# Fitting a minibinder to a head-tail adaptor protein

How can a small helical protein grip a surface made largely of nonpolar side chains, interspersed with backbone groups that need hydrogen bonds? The head-tail adaptor protein from Actinomadura poses this problem across helices, strands and loops. All structures here, and all verdicts on binding, come from computation rather than measurement.

Target: MGNPVGAVMGLLAATLGPDSLTVIQPGPTDAHGDPAGPDARALVAGCQVQPAGSTENNDSGDTVTTRMRVYAPAYAPVTATSRIEWNTLPWDVEGEPQVWPGPTGAPHHMEFVIVRTTG

Starting binder: SLEMEKKVLAVLKKVFGDKYKDFMKENGEDVRRFLSMMTTKEQVASFLEFIFKQHGSEEQEKEALRLLGL

Here is the predicted structure of the unmutated complex.
């Protein structure tokens, strides 16, 4: 029986929220941009995902960009190049994740925005 | 990174002592996966805090951080 990392690693982070997400570190690509090795994947439990707005791009008339703000444990292995799977959908990380100390020595967290464009 | 993973695992083995094998039996796949993906000292320090709050002591956490220069 394998325990998901989120179940073991999520106890401390349960104070942030009930959401789990998968962090994906893309594997290497060749000169054509095709995969040349596997992605690395880690499930992070105890996150909180909140709406951060949606915009409609009227230049094309058909695209919507949805943003979600994520609060995650500070150990979450998220970088600006990470991809996120959450709510069964793929998301990109927007900008650089920010690490914040907790009040009075409470567990640290990180904050970042994920974005998905549909259309 | 793989290098970071190896360094941290060696420190966990030293600090946990006799409890290391049981800890890694239950948590090792997950620990290795997280460590291999970490790129910052802050991520590692936060992870060690999480590990020792769940499975050890504050003194063990401080010793692990000292051994890693964190």
């Amino acid at each position: 029986m394998g325990n998901p990392v989120g179940a073991v690693m999520g106890l401390l982070a349960a104070t942030l929220g009930p959401d789990s997400l998968t962090v994906i570190q893309p594997g290497p690509t060749d000169a054509h941009g095709d995969p040349a090795g596997p992605d690395a994947r880690a499930l992070v439990a105890g996150c909180q995902v909140q709406p951060a707005g949606s915009t409609e791009n009227n230049d094309s008339g058909d695209t919507v960009t949805t943003r979600m703000r994520v609060y995650a444990p500070a150990y979450a292995p998220v970088t600006a190049t990470s991809r996120i799977e959450w709510n069964t959908l793929p998301w990109d990380v927007e900008g650089e994740p920010q690490v914040w100390p907790g009040p009075t020595g409470a567990p640290h967290h990180m904050e970042f925005v994920i974005v998905r464009t549909t259309g | 990174s793989l290098e970071m993973e190896k360094k941290v695992l060696a420190v966990l083995k030293k600090v946990f002592g006799d409890k290391y094998k049981d800890f890694m039996k239950e948590n090792g796949e997950d620990v290795r996966r997280f460590l291999s993906m970490m790129t910052t000292k802050e991520q590692v320090a936060s992870f060690l805090e999480f590990i020792f709050k769940q499975h050890g002591s504050e003194e063990q956490e401080k010793e692990a951080l000292r051994l890693l220069g964190l």

Each variant makes one or more swaps in the binder and is compared with the parent sequence, the best design so far.

## D30N

Problem: What happens when D30N neutralizes a charge in helix 2?

Solution: The variant is expected to be a weaker binder. Asp30 lies against the target's Val5, whereas the Asn30 variant has no reliable pose. That contact does not explain the loss.

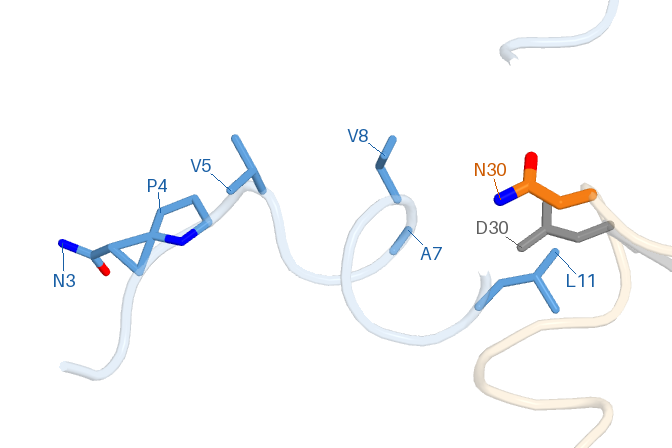
D30N near target Val5 and Val8, with the old side chain gray, the new one orange and target residues blue. Throughout, dashed lines are the polar contacts of just the one model drawn; the discussion ignores those that don't recur across predictions.

## F50A

Problem: How does F50A, removing a ring from helix 3, fare?

Solution: It outperforms in silico and becomes the parent sequence. Ala50 keeps Phe50's contacts with target Leu12 and Tyr75 but loses Met9. The binder shifts, bringing its Phe23, Asn27 and Asp30 against target Leu11, so the ring may have obstructed a better fit.

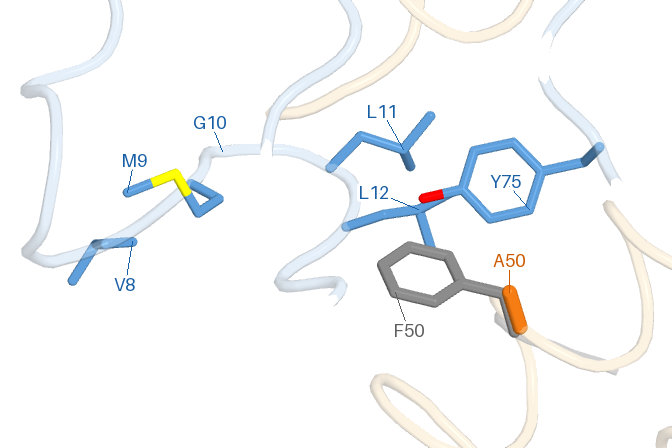
F50A beside target Met9, Leu12 and Tyr75.

## Q43E + Q54K

Problem: What do Q43E + Q54K, two new charges in helix 3, do?

Solution: They bring a large predicted loss, with no dependable pose. In the parent sequence, Gln43 hydrogen-bonds to the backbone of target Ala76, and Gln54 to that of Leu11 and Ala13. Charges may be poor substitutes for these amides, though either swap could be responsible.

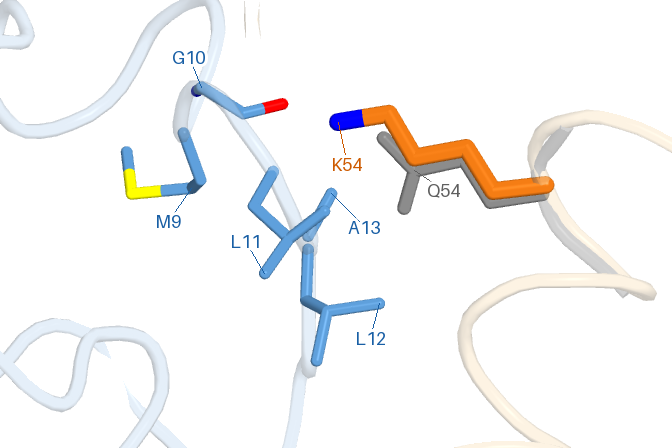
Q54K, overlaid on the parent's pose, near target Leu11, Leu12 and Ala13.

## F34N

Problem: What if F34N replaces a helix 2 ring with an amide?

Solution: Predicted binding is about the same, and the parent sequence stays. Phe34 rests on target Ala42, Val44, Tyr75 and Pro77. Asn34 instead hydrogen-bonds to the backbone of Leu43, perhaps offsetting the lost packing.

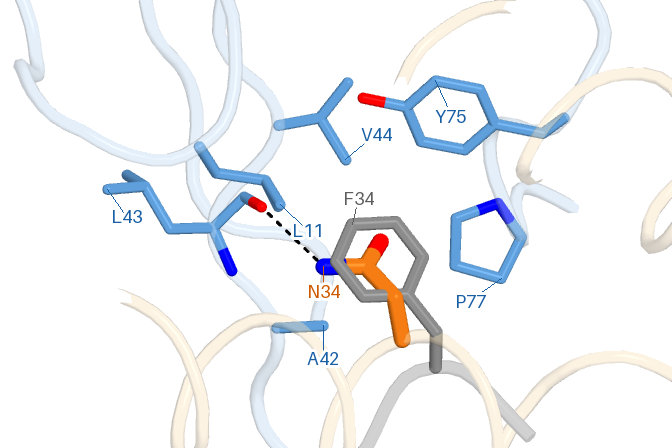
F34N among target Ala42, Leu43, Val44 and Tyr75.

## M37Q

Problem: How does M37Q, a polar swap in helix 2, perform?

Solution: The variant is far less likely to bind, by the model, and its placement is uncertain. Met37 spreads over target Val23 to Gln25, Ala40 to Ala42, and Pro77. Glutamine has similar length, but its amide probably resists burial there.

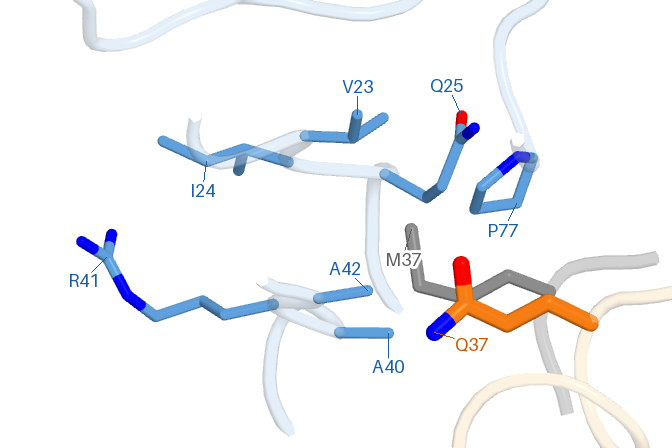
M37Q near target Val23, Ala40, Ala42 and Pro77.

## D30Y

Problem: What follows when D30Y adds a ring to helix 2?

Solution: This is a much poorer predicted binder. Asp30 now touches target Leu11, but tyrosine yields no trustworthy pose. Since the similarly sized asparagine also loses, bulk alone seems an insufficient explanation, and the charge may matter.

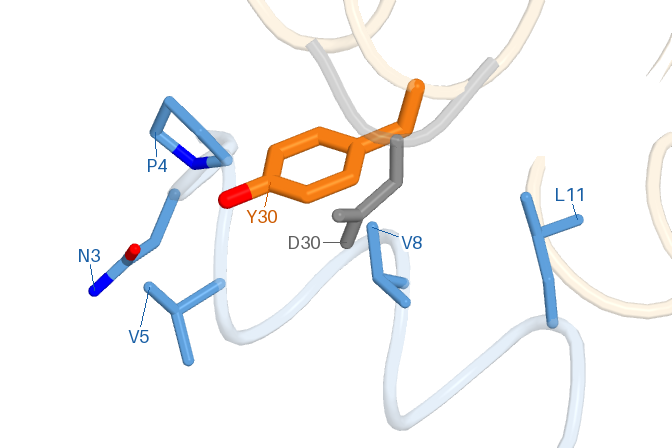
D30Y near target Val5, Val8 and Leu11.

## S46Y

Problem: What does S46Y, enlarging a helix 3 residue, change?

Solution: It gives a predicted gain and is carried forward. Ser46 touches target Ala74 and Tyr75, hydrogen-bonding to the latter's backbone. Tyr46 gives up that bond but keeps Ala74 and reaches Val99 and His108, while binder Glu49 meets target Pro107. The ring plausibly covers surface that serine cannot reach.

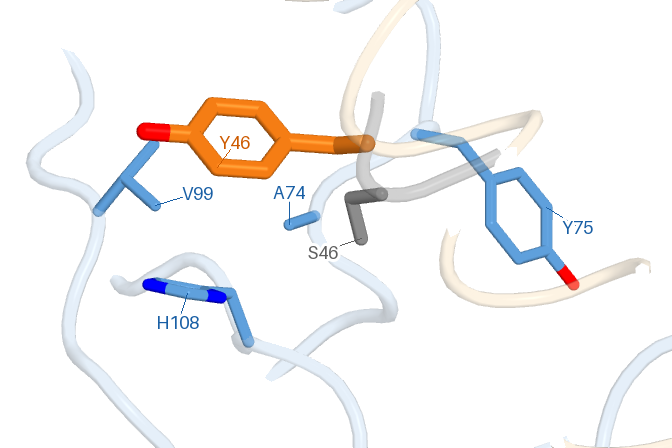
S46Y with target Ala74, Tyr75, Val99 and His108.

## R33N + F34I

Problem: How do R33N + F34I, two smaller residues in helix 2, compare?

Solution: The pair makes a better predicted binder and joins the parent sequence. Asn33 stays on target Ala42 but loses arginine's hydrogen bond to the Arg41 backbone. Ile34 keeps only Tyr75 of the ring's partners. Elsewhere, binder Tyr46 gains target Tyr75, and binder His55 bonds to the target's Leu11 backbone. The helices may seat better, but neither swap can be credited alone.

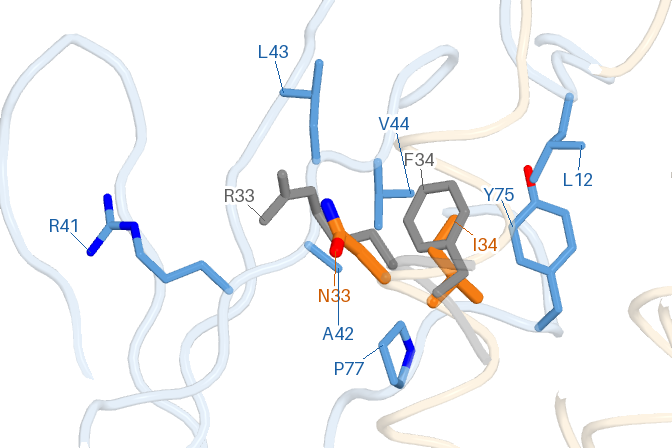
R33N + F34I near target Arg41, Ala42, Val44 and Tyr75.

## H55M

Problem: What is the effect of H55M in helix 3?

Solution: The variant is expected to be a stronger binder, so the swap is kept. His55's hydrogen bond to the target's Leu11 backbone gives way to Met55 packing on Val5 and Val8, and binder Ile34 gains target Val44. A flexible nonpolar chain likely suits those helical valines.

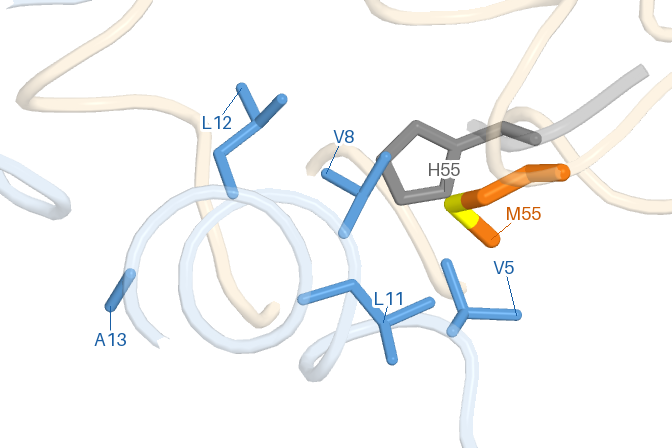
H55M beside target Val5, Val8 and Leu11.

## K19E + F47E

Problem: What comes of K19E + F47E, glutamates in helices 2 and 3?

Solution: The variant underperforms badly in silico, without a credible pose. Lys19 only grazes target Met1 and Val5, while Phe47 leans on Tyr75. Burying a charge at position 47 is the likelier cause, though the pairing leaves this unproven.

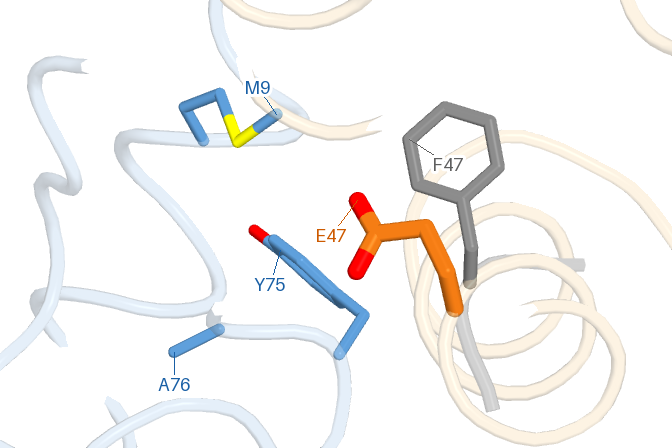
F47E, overlaid on the parent's pose, near target Met9, Tyr75 and Ala76.

## M37W + M38Y

Problem: How does the site respond to the aromatic swaps M37W + M38Y?

Solution: The predicted loss is large, and no convincing pose emerges. Met37 covers the target's strands around Val23 and Ala42, while Met38, in the adjoining binder loop, touches target Tyr75. Either rigid ring may fit poorly where methionine can bend.

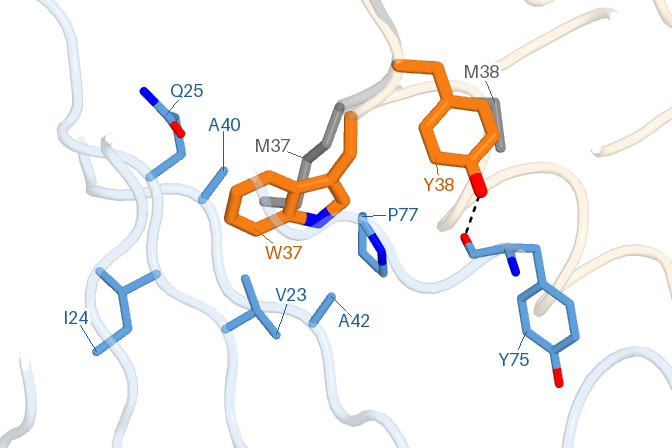
M37W + M38Y near target Val23, Ala42, Tyr75 and Pro77.

## M37N + Y46Q

Problem: What happens with M37N + Y46Q, an amide in each contacting helix?

Solution: A far weaker binder is expected, with its position unresolved. The swaps remove Met37 from the target's strands and the Tyr46 ring from target Ala74, Tyr75, Val99 and His108. Both probably sacrifice packing, but their effects cannot be separated.

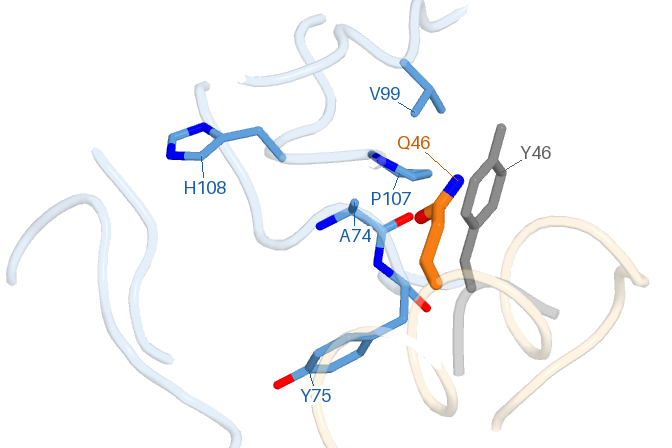
Y46Q near target Ala74, Tyr75, Val99 and His108.

## M37S

Problem: What about M37S, which shortens this helix 2 side chain?

Solution: By the model, the variant is much less likely to bind and has no settled pose. Serine is probably too short and polar to span target Val23, Ala42 and Pro77 as methionine does.

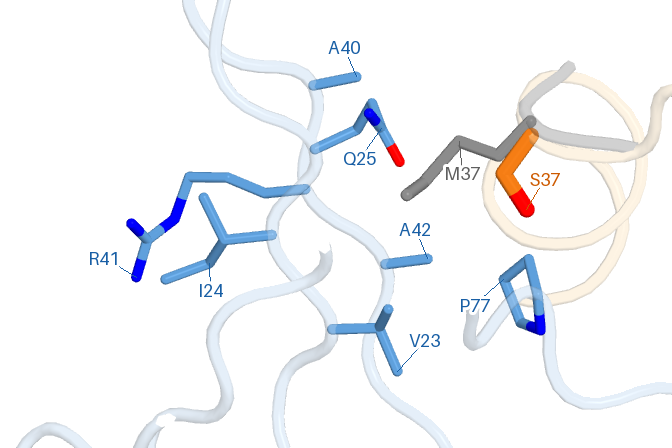
M37S, overlaid on the parent's pose, near target Val23, Ala42 and Pro77.

## E26H

Problem: What difference does E26H make in helix 2?

Solution: Predicted binding is essentially unchanged, and the parent sequence stands. Glu26 touches target Gly6, while His26 makes no lasting contact, suggesting that this position contributes little.

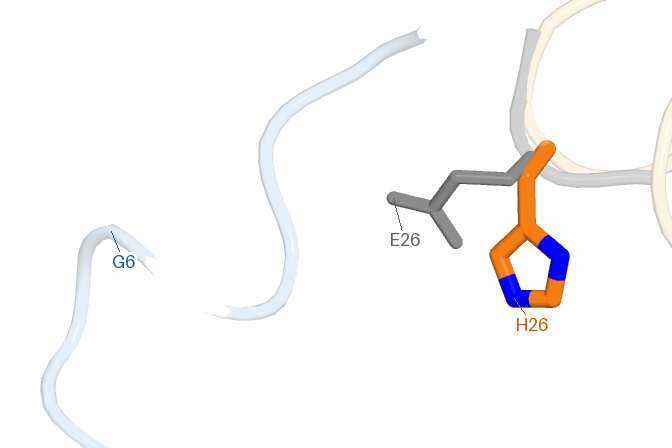
E26H near target Gly6.

## I34Q

Problem: How does I34Q, placing an amide in helix 2, turn out?

Solution: It is a far poorer predicted binder. Gln34 keeps Ile34's contact with target Tyr75 but trades Val44 for a hydrogen bond to the Leu43 backbone. Binder Asp30, Asn33 and Met37 lose target Leu43, Ala42 and Val23, respectively. Asparagine is tolerated here in an earlier parent, so the cause may be glutamine's length or the changed surroundings rather than polarity alone.

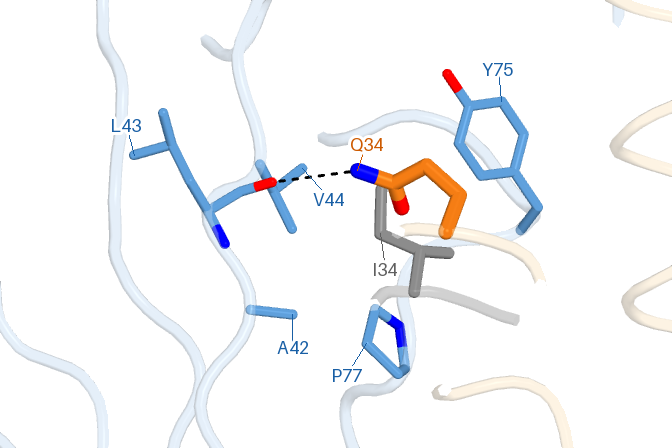
I34Q among target Ala42, Leu43, Val44 and Tyr75.

## E49A + A50E

Problem: What if E49A + A50E move a charge along helix 3?

Solution: The variant heavily underperforms in silico. Glu49 packs against target Pro107 and His108 and hydrogen-bonds to the histidine's side chain and backbone, none of which Ala49 sustains. Glu50 keeps Tyr75 but exchanges Pro107 for Leu12. Lost hydrogen bonds, a charge beside leucine, or both could be responsible.

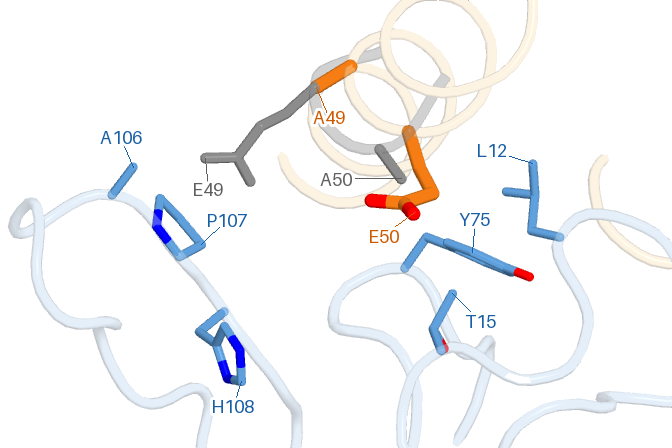
E49A + A50E near target Leu12, Tyr75, Pro107 and His108.

## The resulting design

The best design carries R33N + F34I + S46Y + F50A + H55M. It is expected to be a much stronger binder than the starting design, and its interface is modelled with confidence.

Final binder: SLEMEKKVLAVLKKVFGDKYKDFMKENGEDVRNILSMMTTKEQVAYFLEAIFKQMGSEEQEKEALRLLGL

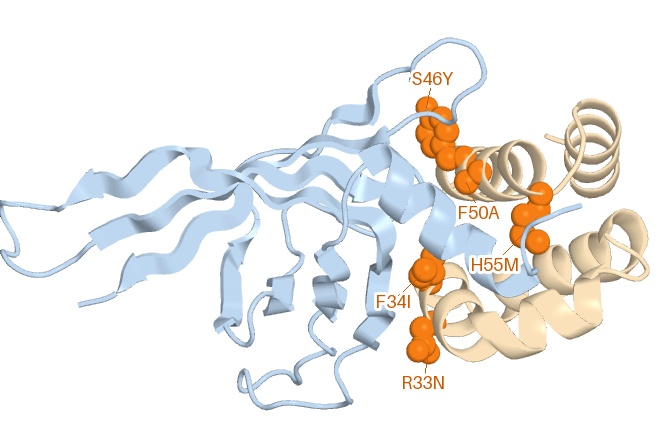
The final complex, with the target pale blue, the binder pale orange and side chains that differ from the start as orange spheres.

## What this target wants

The predictions favor flexible nonpolar side chains at two places: binder Met37 across target Val23, Ala42 and Pro77, and binder Met55 on target Val5 and Val8. The target's Tyr75 is the hub, surrounded by binder Ile34, Met38, Tyr46, Phe47 and Ala50. Position 46 favors a ring that reaches target Val99 and His108, while position 50 favors a small residue. Binder Glu49 supplies hydrogen bonds to target His108, although its contribution is not tested alone.

The predictions argue against polar replacements for binder Met37, glutamine at 34, and asparagine or tyrosine in place of Asp30. On the weaker evidence of paired swaps, they also discourage rings at binder positions 37 and 38 and new charges at 43, 47, 50 and 54.